# Fitting a nanobody to an AP2/ERF domain protein

The target is an AP2/ERF domain-containing protein, or possibly one domain of it, from a marine sediment metagenome. The binding site consists mostly of β-strands and their adjoining loops.

Target sequence: MYPKWRKHTDRRLPYWRLKVGHFIAEVLDETSDGGKYSGCVYLSNNKIGFTVWHTQKAHRTARQAKVAAFLAIRQECQGVLTLTDHMDTRYY

Starting nanobody: EVQLVESGGGLVQAGGSLRLSCAASGSVEINAPMGWYRQAPGKQRVVVASILGSGNTNYSNSVKGRFTISRDNAKNTVYLQMNSLKPEDTAVYYCWLYNMGGLKYWGQGTQVTVSS

Structure prediction before any mutation:
């Protein structure tokens, strides 16, 4: 099953959530508070989430915040690939 | 439940400095991101700075190089050091904390006024 954004309305502010492997992305609708849309990305285990990214700006739409959060996940994954591409395997 | 209390605001001349503090209490998750918004009269709330549980920081372009966010995890407190203040920095500054699962908290705010 491929990942999908799921909307939640069980908290004071509506939010969307996406799970991609061990990453969880959330987009929060802050418009009732006089804000816009914000995004956050966590690494998650069975007990806690560890935030690795939070949006630097308020996005005008939920879609823009979702795209920003998804790109942040891709950037985290690309960083690992880049580091491992530079590993010197002559020592094994 | 989380409670946030801001302090350190006030009146300062342009070019001056202020240090804001935000103490978090209650069911505080040390790893949760914390940060600051500001809101000037008649304007929308804007992002200022944030700091992750890992210590990574983000700044809006308008404050980069002038403001520094830091965090004391033992005290559940974040700080905003504001240097080279300008009249356009005049606003109410709100501390916020965000927990996974849509849980956003902020305090009542602290007024910062920068006179020319």

All structures and outcomes here are computed predictions, with nothing measured in a lab. Each round mutates the template, meaning the best nanobody so far. Residues belong to the nanobody unless marked as the target's, and numbering runs sequentially along each chain rather than by an antibody scheme.

## The three CDR loops across the site

Round 1 combines E29Q in CDR1 with L103Y in CDR3. E29 has no lasting contact, while L103 rests against target R11. Should we expect binding to change?

Prediction: Yes, for the better, and this becomes the template. Y103 still packs on target R11 and adds a hydrogen bond, while M100 gains contact with target I24. Q29 stays off the interface, so tyrosine's polar hydroxyl is the likelier contributor, though neither mutation is tested alone.

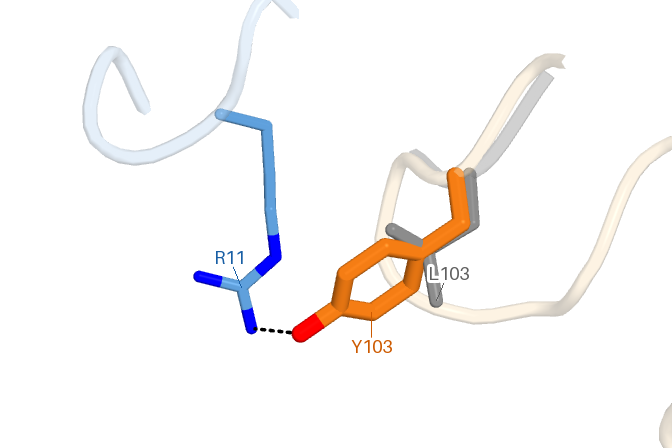
L103Y beside target R11, with the old side chain gray, the new one orange and the target blue. Here and below, any dashes link polar atoms that lie close in one sampled model; the discussion ignores those that don't recur across predictions.

Round 2 makes N58D in CDR2 and M100F in CDR3. N58 hydrogen-bonds to target Q56, and M100 lies against target I24, Y42 and G49. How does affinity compare with the template's?

Prediction: It is lower. D58 touches target Q56 without the hydrogen bond, and F100 meets target I24, E26, Y42 and N46. Either the lost bond or the stiffer ring could be responsible.

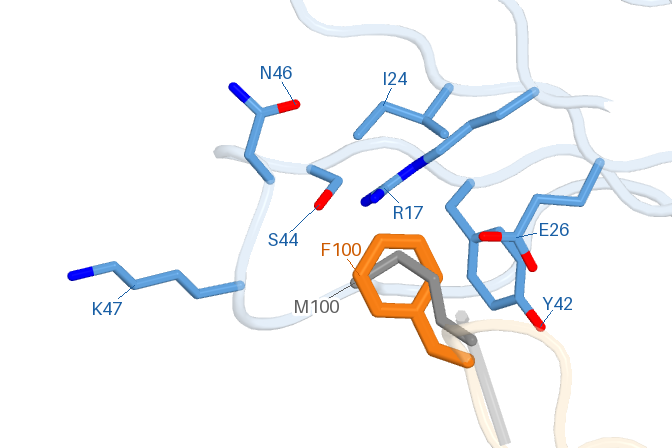
M100F among target I24, E26, Y42 and N46.

Round 3 pairs M100F with L52F in CDR2, where leucine touches target T51, W53 and H54. Do we lose affinity?

Prediction: Yes, affinity falls. F52 keeps those neighbours, while F100 touches target Y42 and G49 but loses I24. Flexible methionine may fit this surface better, although L52F could also contribute.

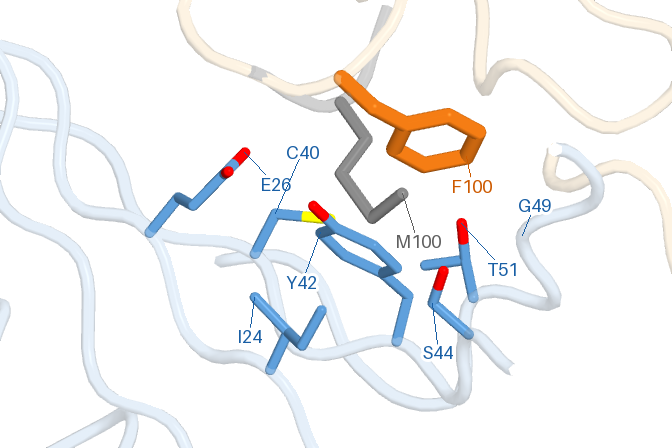
M100F with target I24, Y42 and G49.

Round 4 makes G102Y and Y103H in CDR3. G102 only grazes target R11, Y15, E26 and L28, and Y103 hydrogen-bonds to target R11. Does binding improve?

Prediction: No, it declines sharply. No reliable binding pose emerges, so new contacts are unknown. Tyrosine may crowd the space around glycine, and histidine may fall short of target R11.

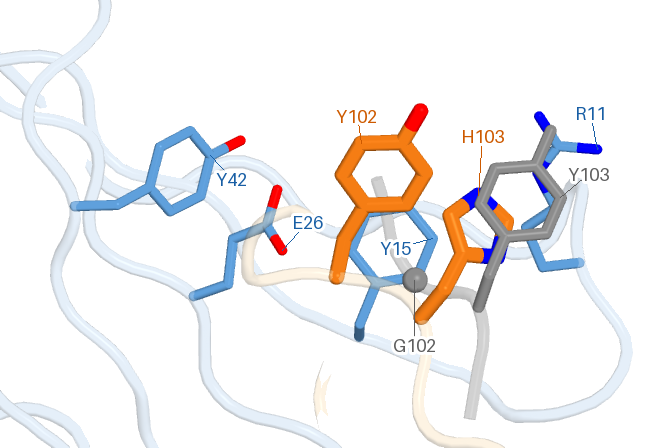
G102Y and Y103H near target R11, Y15, E26 and Y42.

Round 5 makes P33A in CDR1 and Y98R in CDR3. P33 touches target C40 and T51. Y98 hydrogen-bonds to target E26 and lies against target L28, C40 and Y42. Could this pair boost binding?

Prediction: Yes, it likely does, and both mutations join the template. R98 hydrogen-bonds to the backbone of target E26 and S38 and to the side chains of target S38 and H54, while packing against target L28, G39 and C40. A33 only brushes target T51 and H54. Elsewhere, M100 reaches target S44 and the G102 backbone bonds to target E26. Arginine's reach and multiple hydrogen-bond donors plausibly suit these strands, though removing proline may also help.

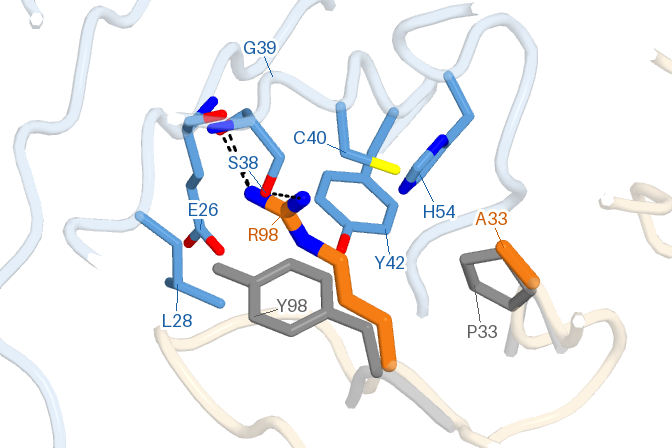
Y98R and P33A with target E26, L28, S38, C40 and H54.

## CDR3 and the target's R11 loop

Round 6 makes Y103H and Y105L in CDR3. Y103 packs against and bonds to target R11, whereas Y105 has no consistent partner. Is binding tighter or looser?

Prediction: Much looser, with no dependable pose. Y103H is shared with round 4, which suggests that histidine replaces tyrosine poorly, but Y105 could also support the loop's shape.

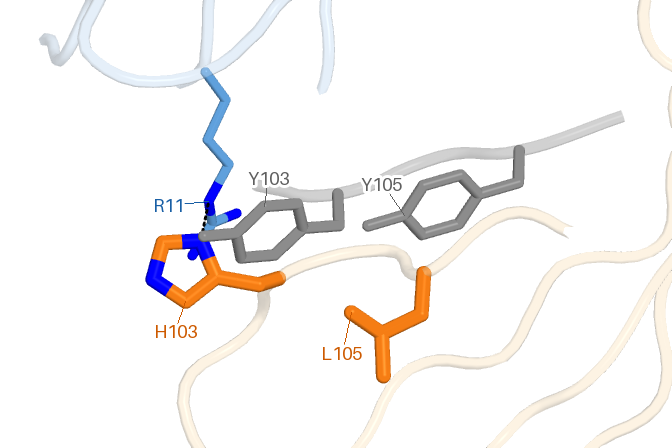
Y103H and Y105L with target R11.

Round 7 combines L52S with Y105N. L52 now lies along target T51, V52 and W53, while Y105 makes no steady contact. Should we expect binding to stay intact?

Prediction: No, it changes greatly for the worse, and the nanobody cannot be placed with confidence. Small, polar serine probably gives up leucine's packing. The contacts do not explain any effect of Y105N.

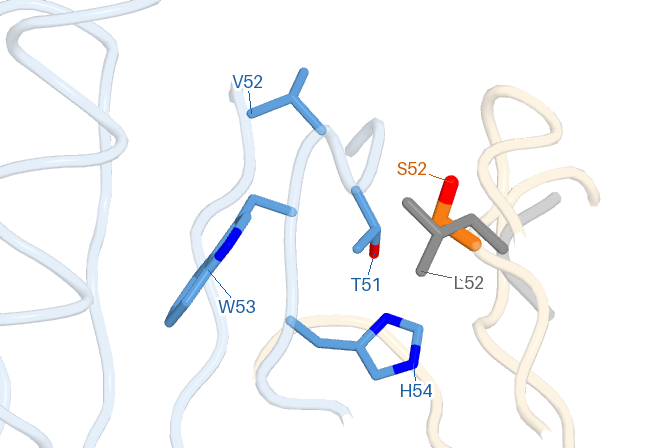
L52S beside target T51, V52, W53 and H54.

Round 8 makes N99D and G101S in CDR3. N99 lightly touches target E26 and Y42, and the G101 backbone hydrogen-bonds to target R11, Y15 and E26. How does affinity compare?

Prediction: It is far lower, and the pose is uncertain. Aspartate may repel target E26, and serine may disturb a turn that glycine adopts easily.

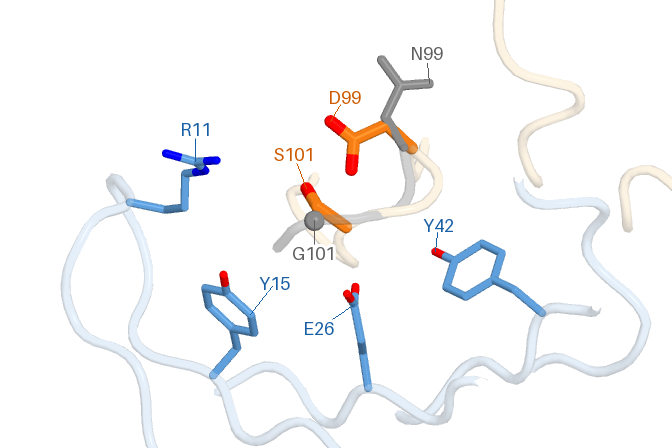
G101S and N99D laid onto the template's pose, near target R11, Y15, E26 and Y42.

Round 9 makes W96N and Y103Q in CDR3. W96 rests on target H54, and Y103 on target R11. Do we lose affinity?

Prediction: Yes, a great deal, and no trustworthy pose remains. Smaller amides probably cannot replace the broad packing faces of these rings, though the two losses cannot be separated.

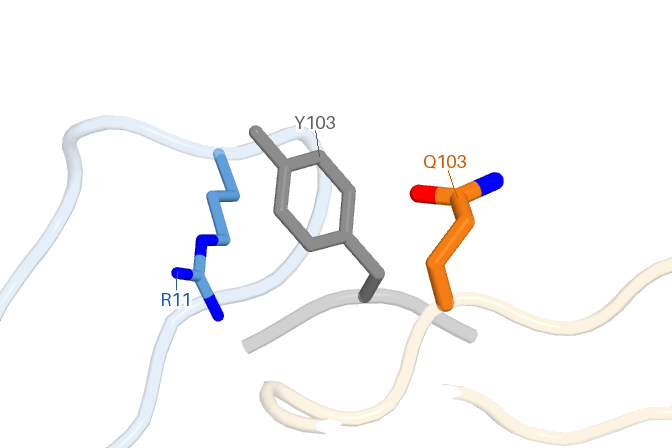
Y103Q beside target R11.

Round 10 pairs N31Q in CDR1 with G101T. N31 touches target F50 and bonds through its backbone to target T51, while G101 bonds to target R11, Y15 and E26. Does binding improve on the template?

Prediction: No, it declines steeply, leaving no clear pose. Branched threonine may strain the CDR3 turn, and the longer glutamine may fit less well beside target F50.

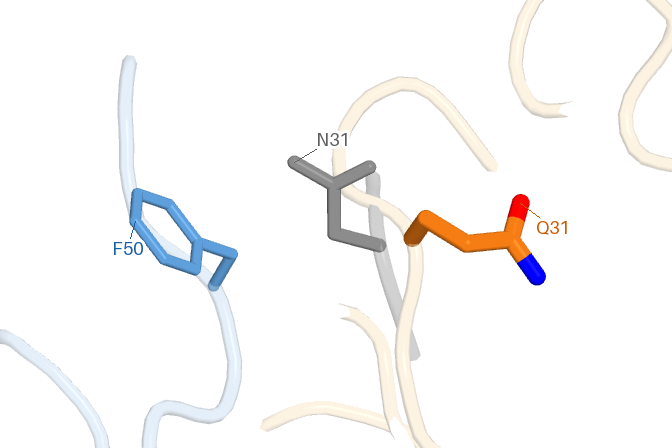
N31Q beside target F50.

Round 11 makes A33S and Y103L. A33 grazes target T51 and H54, and Y103 hydrogen-bonds to target R11. Could these mutations boost binding?

Prediction: No, they likely reduce it severely, and the pose is unresolved. Leucine cannot make tyrosine's hydrogen bond. However, the starting design has a modelled pose with L103, so that loss seems an incomplete explanation and serine may contribute.

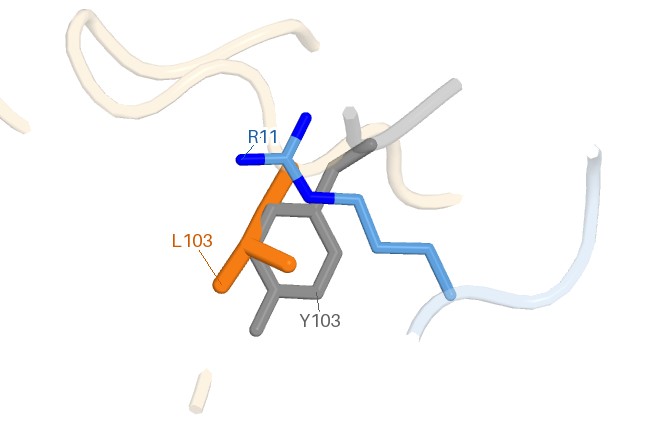
Y103L beside target R11.

## The target's strands and their edges

Round 12 makes R98K and K104G in CDR3. R98 bonds to target E26, S38 and H54. K104 forms a salt bridge with target E30, packs against target L13 and L28, and bonds through its backbone to target R12. Is binding tighter or looser?

Prediction: Far looser, without a reliable pose. Lysine keeps the charge at 98 but probably cannot reproduce arginine's hydrogen-bond network. Glycine at 104 also removes the side chain that supplies both salt bridge and packing.

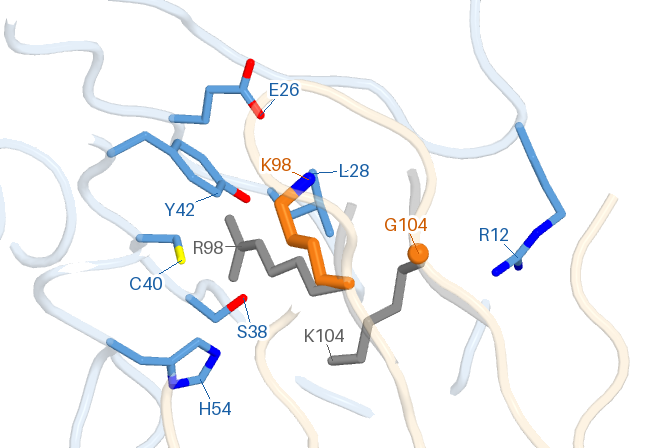
R98K and K104G laid onto the template's pose, with target R12, E26, L28, S38 and H54.

Round 13 makes G101K and G102A. Both glycine backbones bond to target E26, and G101 also bonds to target R11 and Y15. Should we expect binding to change?

Prediction: Yes, much for the worse, with no convincing pose. Added side chains may distort this close-fitting turn, and lysine may be repelled by target R11.

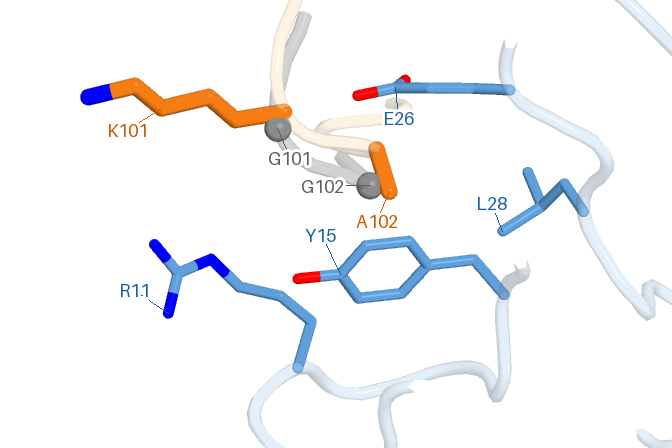
G102A and G101K near target R11, Y15, E26 and L28.

Round 14 combines N58T with R98H. N58 bonds to target Q56, and R98 to target E26, S38 and H54. How does affinity compare with the template's?

Prediction: It is lower. T58 still touches target Q56, and H98 touches target L28 and C40, but neither keeps its hydrogen bonds. Framework R45 and V47 gain contact with target D33 and K57 respectively, which apparently does not compensate.

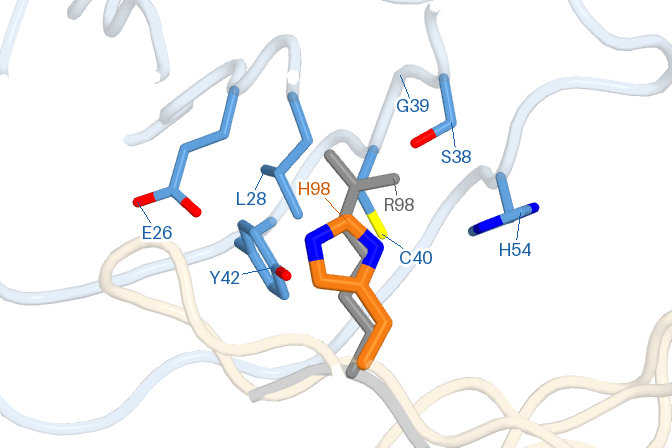
R98H among target E26, L28, S38, C40 and H54.

Round 15 makes N99Q and G101E. N99 skims target E26 and Y42, while the G101 backbone bonds to target R11, Y15 and E26. Do we lose affinity?

Prediction: Yes, affinity falls. Q99 remains marginal, while E101 keeps the backbone bonds and adds a salt bridge to target R11, so a side chain can fit here. M100 loses contact with target S44. A small shift or strain in the loop may outweigh the new charge pair, but the contacts do not settle this.

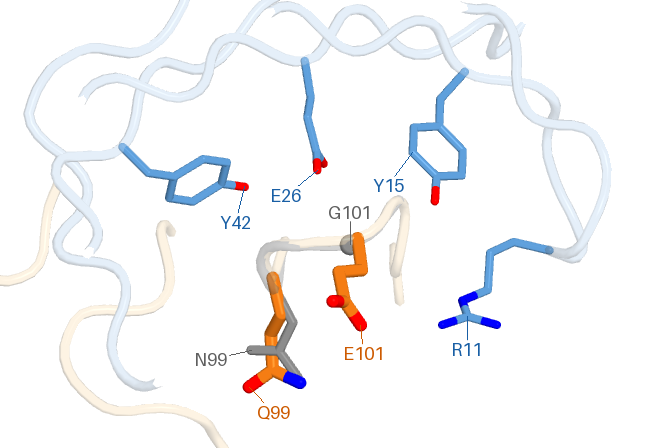
G101E and N99Q with target R11, Y15, E26 and Y42.

Round 16 makes R98M and K104M. R98 hydrogen-bonds across the target's strands, and K104 pairs with target E30 while touching target L13 and L28. Does binding improve?

Prediction: No, it declines heavily, and no pose is well supported. Methionine offers length without charge or hydrogen-bond donors, suggesting that packing alone is insufficient at one or both positions.

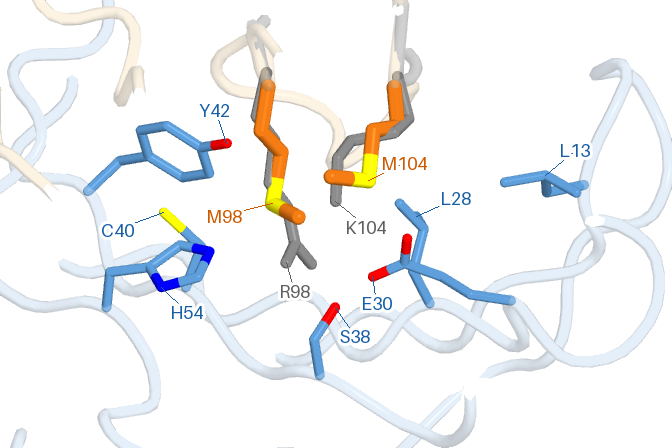
R98M and K104M laid onto the template's pose, with target L13, L28, E30, S38 and H54.

Round 17 pairs L52D with G102F. L52 covers target T51, V52 and W53, and the G102 backbone bonds to target E26. Could this pair strengthen binding?

Prediction: No, it likely weakens it greatly, and the placement is uncertain. Aspartate brings charge to a largely nonpolar contact, while phenylalanine may crowd position 102, as suspected for tyrosine in round 4.

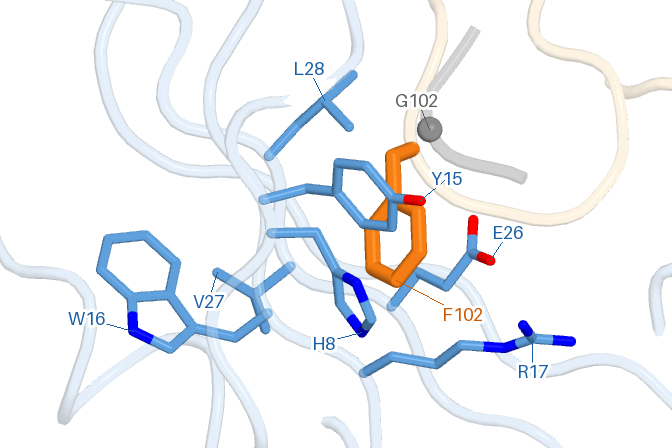
G102F laid onto the template's pose, near target Y15, E26, V27 and L28.

Round 18 makes L52P and Y103L. L52 lies along target T51, V52 and W53, and Y103 bonds to target R11. Is binding tighter or looser?

Prediction: Looser. P52 reaches only target T51, and L103 touches target R11 without a hydrogen bond. N58 gains a bond to the backbone of target H54 and K104 packs against target E30, but these gains seem too small to offset the losses.

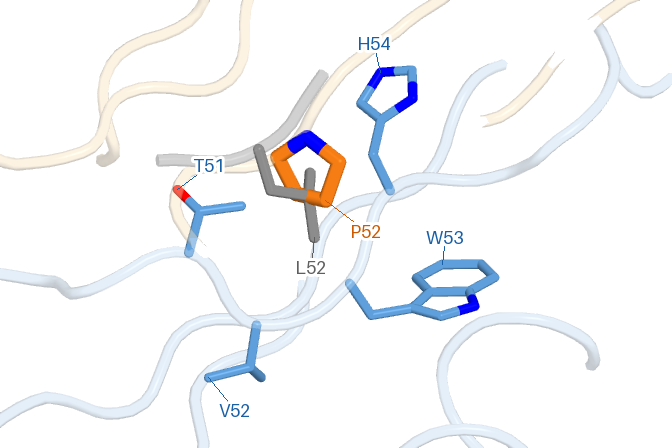
L52P beside target T51, V52, W53 and H54.

## The whole interface

The best design is the template from round 5, carrying E29Q, P33A, Y98R and L103Y. Its predicted binding is far better than the starting nanobody's, with moderate confidence in the modelled interface.

Final nanobody: EVQLVESGGGLVQAGGSLRLSCAASGSVQINAAMGWYRQAPGKQRVVVASILGSGNTNYSNSVKGRFTISRDNAKNTVYLQMNSLKPEDTAVYYCWLRNMGGYKYWGQGTQVTVSS

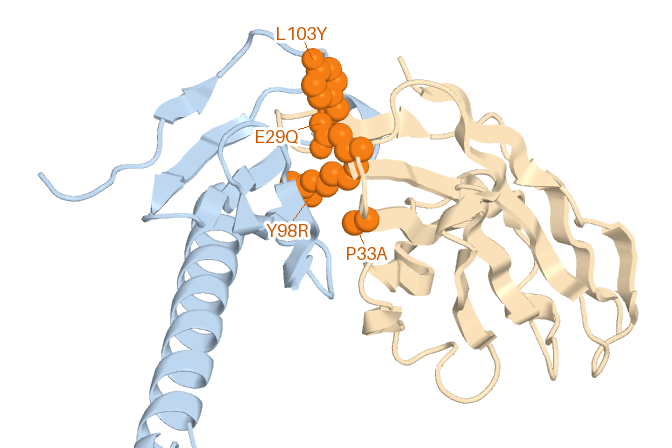
The final complex, with the target pale blue, the nanobody pale orange and the side chains that differ from the start as orange spheres.

The predictions favor an interface carried mainly by CDR3, although paired mutations make each position's preference an inference. They favor arginine at 98 to hydrogen-bond with target E26, S38 and H54, and flexible methionine at 100 against target I24 and Y42. Glycines at 101 and 102 bring the backbone close to target E26. Tyrosine at 103 offers target R11 both packing and a hydrogen bond, lysine at 104 pairs with target E30, and tryptophan at 96 covers target H54.

Around this core, the predictions favor leucine at 52 along target T51 to W53 and asparagine at 58 for its bond to target Q56. N31 adds contacts with target F50 and T51, while the unmutated framework residues R45 and W106 meet target E30 and D33 respectively.

The changes to avoid, on these predictions, are side chains at 101 or 102, phenylalanine at 100, polar residues at 52, and replacements that strip hydrogen bonds or charge from 58, 98, 103 or 104. Y105 is also safer kept, since both variants that replace it fare much worse despite its lack of steady contact.